Side-chain replacements in a minibinder for primosomal replication protein N

A proline sat in a loop of the target, primosomal replication protein N from Pseudomonadota, its rigid ring part of a site that also held valines, arginines and a glutamate. The binder was a 69-residue miniprotein.

Target sequence: MTFPAAATNLIRLSGQILERGALRYTPAGVPVVEFRLVHQSEQEEAGAMRRVECEMPCVAVGPTANLLTGAQTGDGLHLGGFIAARSLKSRTPVLHVKTIEFLEGNPDGIQTKR

Starting binder: GIERVARAKSPEVARRVMEEVFKRFPELYYGYGLTSDDEGNFFVYDDYVENPEEVKALVRELVKEFNAQ

Predicted complex (target, then binder):
């Protein structure tokens, strides 16, 4: 029996790489990279602006993982993917990354922070 | 979590270990509950493995055996 295919599980999140784990491979030879993303933003909630921050555990499995082998701490990313439990035994959510957009050279945001 | 369980001395040992583990636990083939890196380290993600202590014990035993050959 399959789960409903129409159910929404679509996450977009921006942030910076905090730590990237080593490249690993499944027995099938599928590449895997785990990393953490630091997110910081201001969000409107109930009529007030709220500063928010979190560290999101992320995993990239497949060709997407190879894109991360050159990534460094502090690199800015826009991520797309889905949330799943860390394991059959742990309900900790992990972002499974399907798409990555690397923020180039800090043309607008990061370089002007000073 | 994830645990570094053992280290194969060579890529050939690592490949042999993977093959033998999958004969016993074929469900691990397509998941990432058991992985290796290019230095021969084996990692078991015990939260993704139904019987993680059995898998870890087998990996340790096979690495020890095959490293000694």
């Amino acid at each position: 029996m399959t789960f409903p295919a129409a159910a929404t599980n679509l996450i977009r999140l921006s942030g910076q790489i905090l730590e990237r784990g080593a490249l690993r491979y499944t027995p099938a030879g599928v590449p895997v990279v785990e990393f953490r993303l630091v997110h910081q933003s201001e969000q409107e909630e109930a009529g007030a602006m709220r500063r928010v921050e979190c560290e999101m555990p992320c995993v990239a499995v497949g060709p997407t993982a190879n894109l991360l082998t050159g990534a460094q701490t502090g690199d800015g990313l826009h991520l797309g993917g889905f949330i799943a439990a860390r394991s059959l035994k742990s309900r900790t959510p992990v972002l499974h990354v399907k798409t990555i957009e690397f923020l180039e050279g800090n043309p607008d945001g990061i370089q002007t922070k000073r | 979590g994830i645990e570094r369980v053992a280290r194969a001395k060579s890529p050939e040992v690592a490949r042999r270990v993977m093959e033998e583990v999958f004969k016993r636990f074929p469900e691990l083939y397509y998941g990432y509950g058991l992985t290796s890196d290019d230095e021969g380290n084996f990692f078991v993600y015990d939260d993704y493995v139904e019987n993680p202590e059995e898998v870890k014990a087998l990996v340790r035993e096979l690495v020890k055996e095959f490293n000694a050959q």

All structures and outcomes here were computed, with each effect inferred by comparing predicted interfaces, and none was measured. Every design made two replacements in the reference, the best binder up to that point. The starting binder, which served as the first reference, had no reliably predicted placement on the target.

The first design changed Y to K at position 29, in a loop, and T to A at position 35, in the second strand. Neither old residue had assignable contacts. Predicted binding under these replacements was impaired. The variant could not be placed reliably either, so no contacts explained the decline.

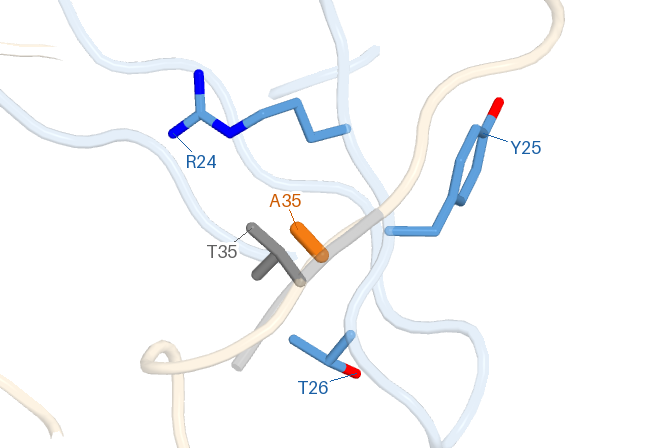
T to A at position 35, with the old side chain in gray, the new one in orange, and target R24, Y25 and T26 in blue. In every panel, a dashed line is a polar contact in that particular model; some don't hold up in repeat predictions, and the text doesn't count them.

The next design changed Y to L at loop position 32 and Y to R at position 45, in the third strand, again with no known contacts. Grafting these onto the reference left its modelled grip about the same. Its placement remained uncertain.

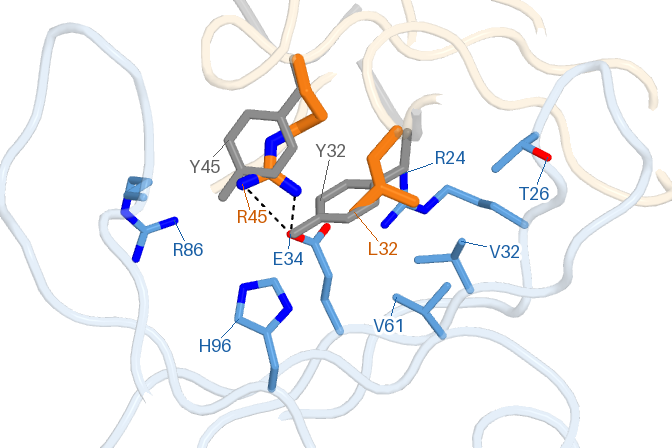
Y to L at position 32 and Y to R at position 45, with target residues including R24, V32, E34 and R86.

Y to R at position 45 was then tried with Y to L at loop position 48, another tyrosine without known partners. Predicted binding rose, and this became the reference. The binder now settled into a definite position, with its R45 forming a salt bridge to target E34, though close to the like charges of target R24 and R86. Its L48 grazed target R86 and S87. The arginine had brought no gain alongside a different replacement, so it could not take sole credit.

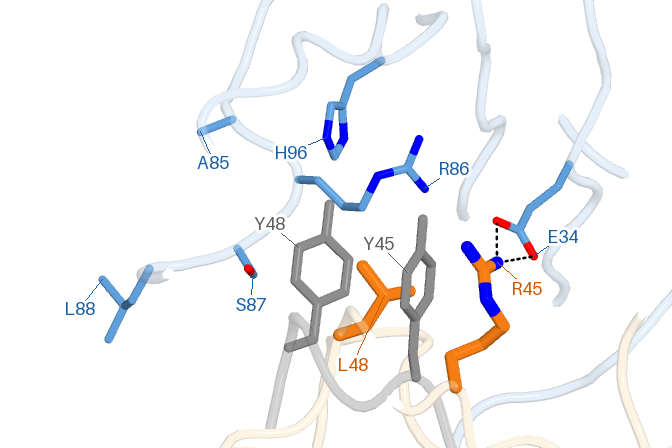
Y to R at position 45 and Y to L at position 48, with target residues including E34, R86 and S87.

Next came M to I at position 18, in the first helix, and T to Y at position 35. The methionine had rested on the target's loop proline, P27, while the threonine had hydrogen-bonded to target R24 and lain against R24 and Y25. Set against the reference, this variant was a far weaker predicted binder. It no longer docked reliably, perhaps because tyrosine was too bulky for the threonine's place, though the helix replacement may also have hurt.

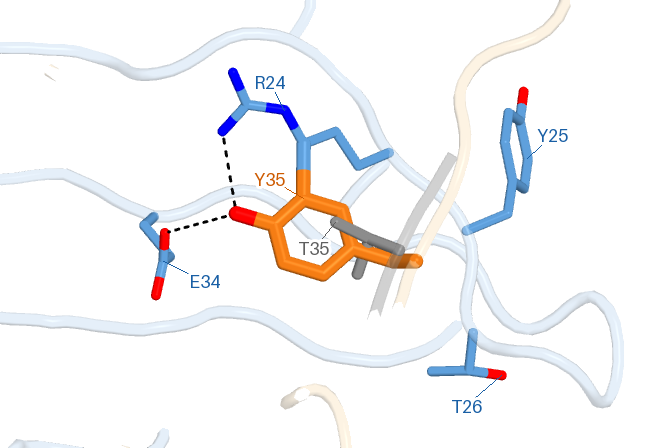
T to Y at position 35, with target R24, Y25, T26 and E34.

Another design paired T to Y at position 35 with Y to D at position 32, whose ring had covered target V32, E34, V59 and V61. In the model, it engaged the target far less strongly than the reference did. Again no dependable placement emerged. The shared tyrosine was a suspect, but so was putting an acid beside three valines and a glutamate.

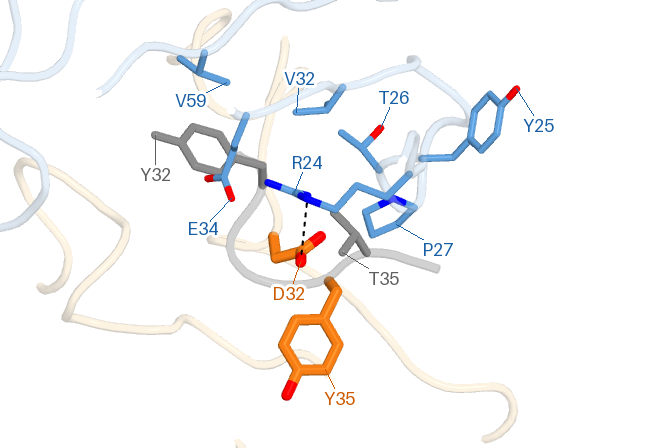
Y to D at position 32 and T to Y at position 35, with target residues including R24, Y25, V32, E34 and V59.

R to K at position 7, in the first strand, came with F to V at helix position 22. The arginine had made no consistent contact, and the phenylalanine had only brushed target P27. This design was predicted to come out far ahead and became the reference. Binder V22 now nestled against the proline, while K7 still had no lasting partner. A better fit for the smaller hydrophobic side chain was plausible, although neither replacement was tested alone.

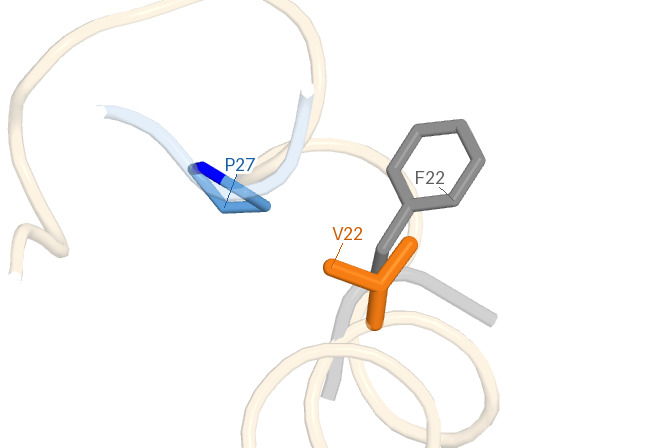
F to V at position 22, with target P27.

The following design changed Y to D at position 29 and Y to R at position 32. The first ring had leaned on target P27 and A28, the second on the target's valine patch and E34. Modelled binding was impaired. Binder D29 hydrogen-bonded to the backbone of target A28, and binder R32 formed a salt bridge with target E34 while retaining two of the valines. The new polar bonds apparently did not repay the lost aromatic packing, perhaps because charged groups are costly to pull out of water.

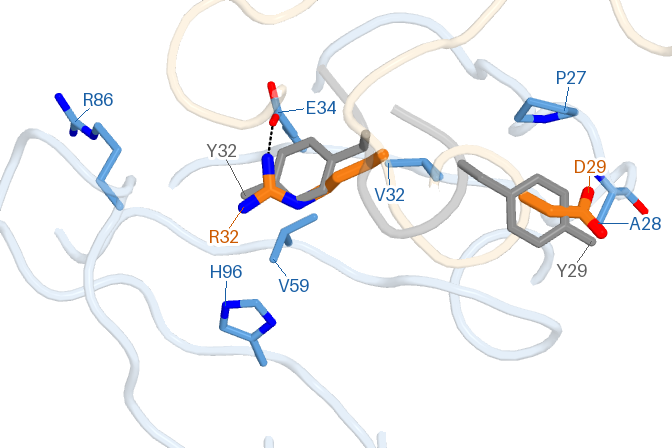
Y to R at position 32 and Y to D at position 29, with target residues including P27, A28, V32, E34 and V59.

V to L at position 22 was combined with S to W at position 36. The valine had touched target P27, and the serine, in the second strand, had shared a backbone hydrogen bond with target Y25. Adding both left the predicted grip essentially unchanged. Leucine kept the proline contact, and tryptophan kept the backbone bond while adding packing against target Y25 and a hydrogen bond to the backbone of target T26. The extra contacts brought no net benefit, and neither replacement was kept.

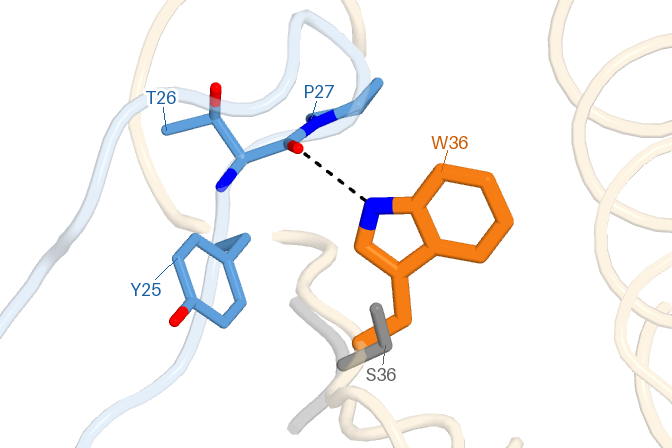
S to W at position 36, with target Y25, T26 and P27.

S to I at position 36 was tried with R to D at position 45. The serine had paired with the backbone of target Y25, and the arginine had bridged to target E34 near two target arginines. Binding rose, according to the model, and this became the reference. Binder I36 preserved the backbone bond, and D45 formed a salt bridge with target R86, though near the like charge of target E34. Binder D46 and V49 also gained backbone hydrogen bonds to target K89. An acid probably suited this mostly positive neighborhood, while isoleucine's preference for strands may have contributed.

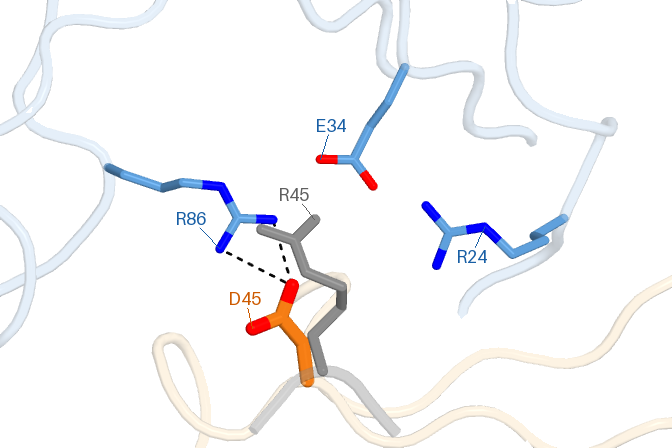
R to D at position 45, with target R24, E34 and R86.

The next replacements were I to N at position 2, in the first strand, and V to E at loop position 49. The isoleucine had skimmed target R24 and E34, and the valine had made a backbone bond to target K89. The variant was a weaker predicted binder than the reference. Binder N2 hydrogen-bonded to both of those first two residues, but E49 lay against target L88, and both backbone bonds to target K89 disappeared. Disturbing the loop may have outweighed the new bonds.

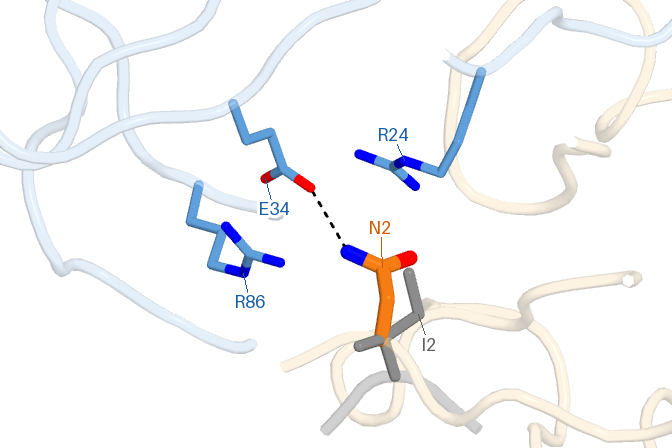
I to N at position 2, with target R24, E34 and R86.

I to H at the lightly engaged position 2 accompanied Y to N at position 29, whose ring had rested on target P27 and A28. This variant was computed to engage the target about as strongly as the reference, which stayed. Histidine just reached target R24, and asparagine only grazed the ring's former partners, suggesting that close packing at position 29 was dispensable here.

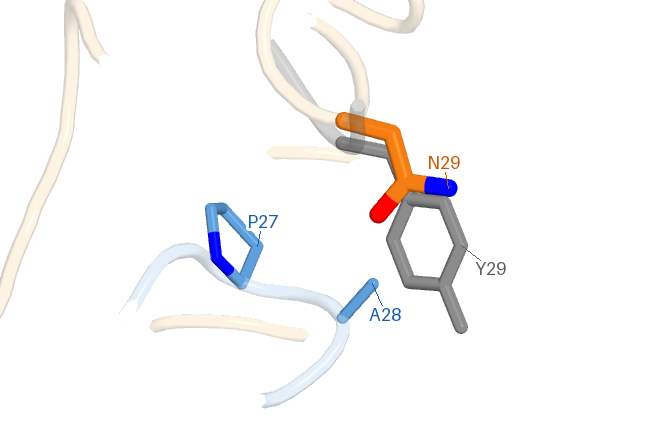
Y to N at position 29, with target P27 and A28.

Another design changed A to K at position 6, a first-strand site without regular contacts, and L to F at position 48, which by now lay against target R86. It was predicted to fall behind the reference. Lysine found no partner, and phenylalanine covered target R86 and S87. Elsewhere, binder Y32 lost target E34 and binder T35 gained target T26, hinting at a shifted fit without clearly explaining the result.

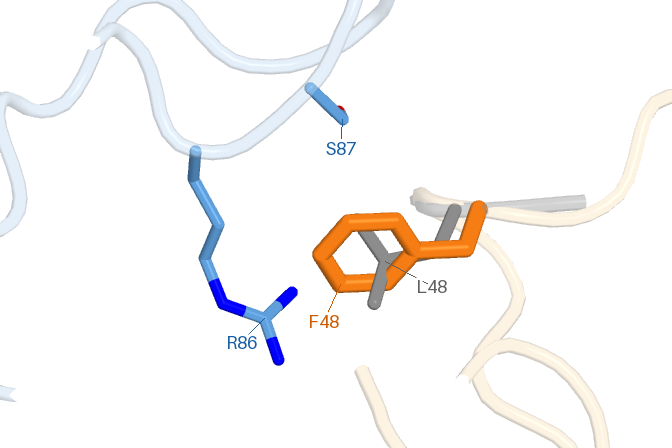
L to F at position 48, with target R86 and S87.

L to N at position 34, in the second strand, was tried with D to E at position 45. The leucine had pressed on target P27, and the aspartate had bridged to target R86. Predicted binding dropped. Binder E45 formed salt bridges with both target R24 and R86, but N34 made only glancing contact with target Y25 through P27. Losing hydrophobic cover on the proline was a likely cost, though the longer acid, still near target E34, could have shared the blame.

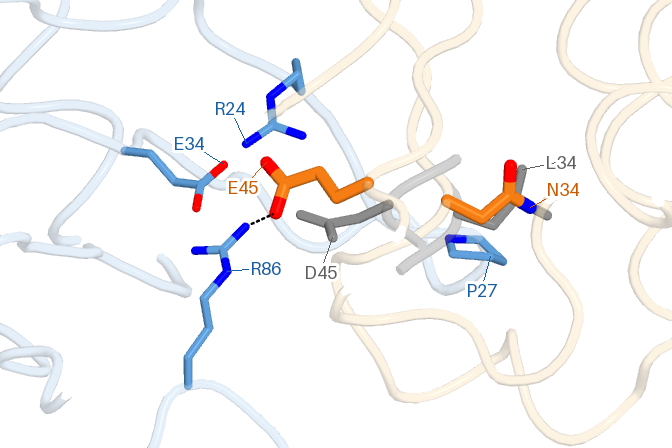
D to E at position 45 and L to N at position 34, with target R24, P27, E34 and R86.

I to Q at position 2 came with D to V at loop position 38. The isoleucine had brushed target R24 and E34, the aspartate target L23 and Y25. Grafting these on left the modelled grip much as it was, and the reference stood. Both new residues made the same faint contacts, as might be expected at a tolerant rim, while binder D47 picked up target S90.

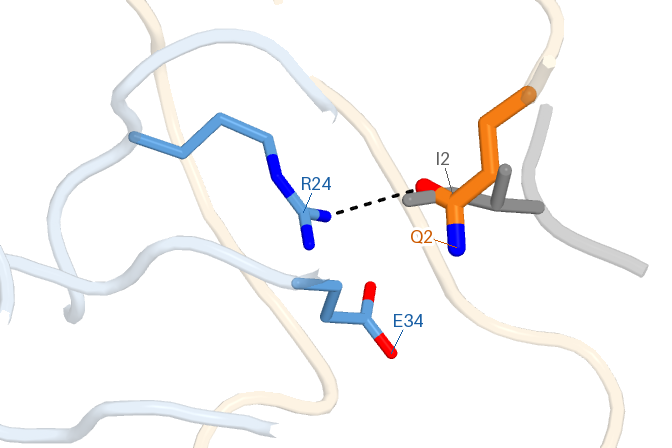
I to Q at position 2, with the old binder overlaid on the new pose beside target R24 and E34.

Then came V to I at position 22 and G to S at loop position 31. The valine had sat against target P27, and the glycine had lightly touched target T26 and P27. Computed binding was impaired. Contacts at both positions were unchanged and offered no explanation, although glycine permits backbone angles that serine disfavors.

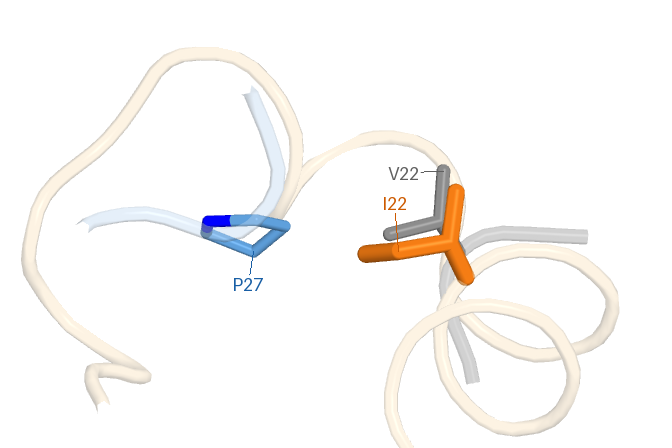
V to I at position 22, with target P27.

D to Y at position 37, in the second strand, was paired with D to S at loop position 47. The former aspartate had grazed target L23 and R24, while the latter had made a salt bridge to target R86 and a backbone hydrogen bond to target S87. Against the reference, this was a far weaker binder in the prediction. Serine lost both bonds, tyrosine lay against target A22, and binder F43 came away from target R24. Either disruption could have mattered.

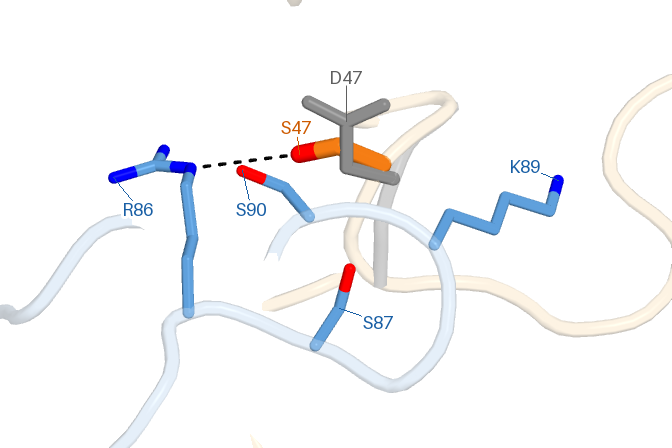
D to S at position 47, with target R86, S87, K89 and S90.

A further design changed T to Q at position 35 and V to M at position 49, residues that had hydrogen-bonded to target R24 and K89, respectively. It was modelled as engaging the target less strongly than the reference. Glutamine still touched target R24 but lost the hydrogen bond and the packing on target Y25, and methionine made no persistent contact. Every design replacing binder T35 had fared worse, suggesting a snug site, although each carried a second replacement.

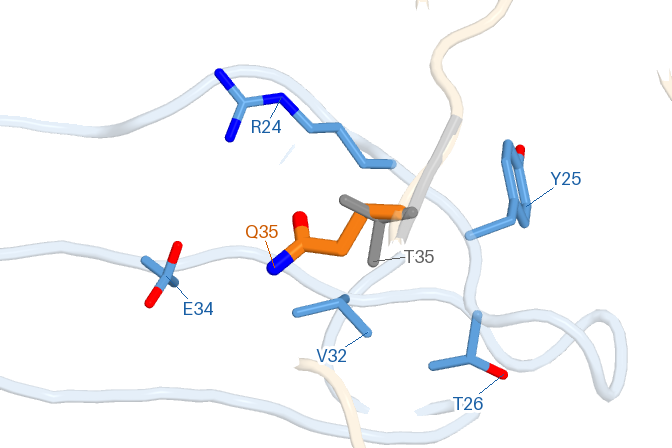
T to Q at position 35, with target residues including R24, Y25 and T26.

D to G at position 45 was combined with D to F at loop position 46. These aspartates had supplied a salt bridge to target R86 and a backbone bond to target K89, respectively. The design was expected to come out behind the reference. Glycine held no contact and phenylalanine merely skimmed target K89, so the loss of those two polar links was the likely cause.

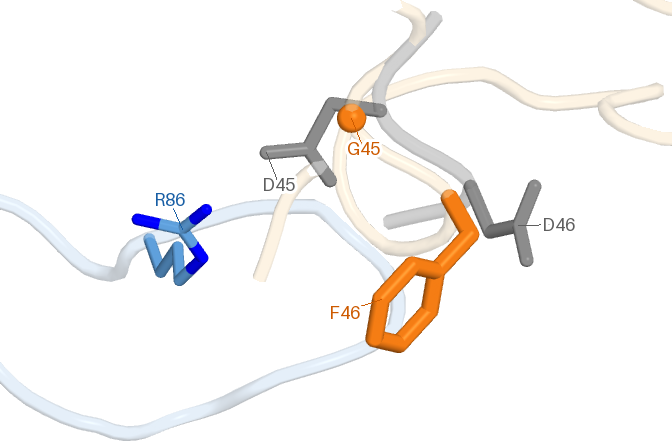
D to G at position 45 and D to F at position 46, with target R86.

The best design overall was therefore the ninth, carrying K7, V22, I36, D45 and L48. It ranked far above the starting binder and had a confidently predicted interface.

Final binder: GIERVAKAKSPEVARRVMEEVVKRFPELYYGYGLTIDDEGNFFVDDDLVENPEEVKALVRELVKEFNAQ

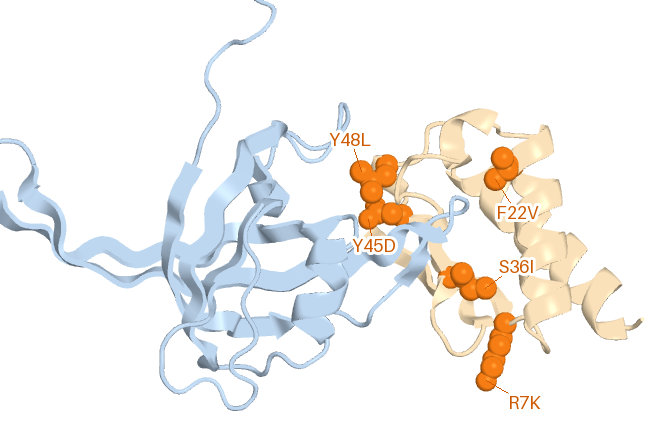
The whole final complex, with the target in pale blue, the binder in pale orange, and side chains that differ from the start as orange spheres.

The predictions favored a binder that surrounded target P27 with hydrophobic side chains, namely M18, a compact V22 and L34, and laid the aromatic Y32 across target V32, V59 and V61. Along the binder's strands, they favored a small hydrogen-bonding threonine at position 35 and the F43 ring against target R24, with position 36 bonding to target Y25 through its backbone and accepting varied side chains. Facing target R86 through K89, they favored aspartates at binder positions 45 and 47, leucine at 48, and intact backbone bonds from D46 and V49. Binder positions 2 and 38 appeared more forgiving. With the caution that replacements always came in pairs, the things to avoid were bulk at position 35, charge at 29 and 32, a polar residue at 34, and changes that stripped the acids from target R86 or loosened the loop beside it.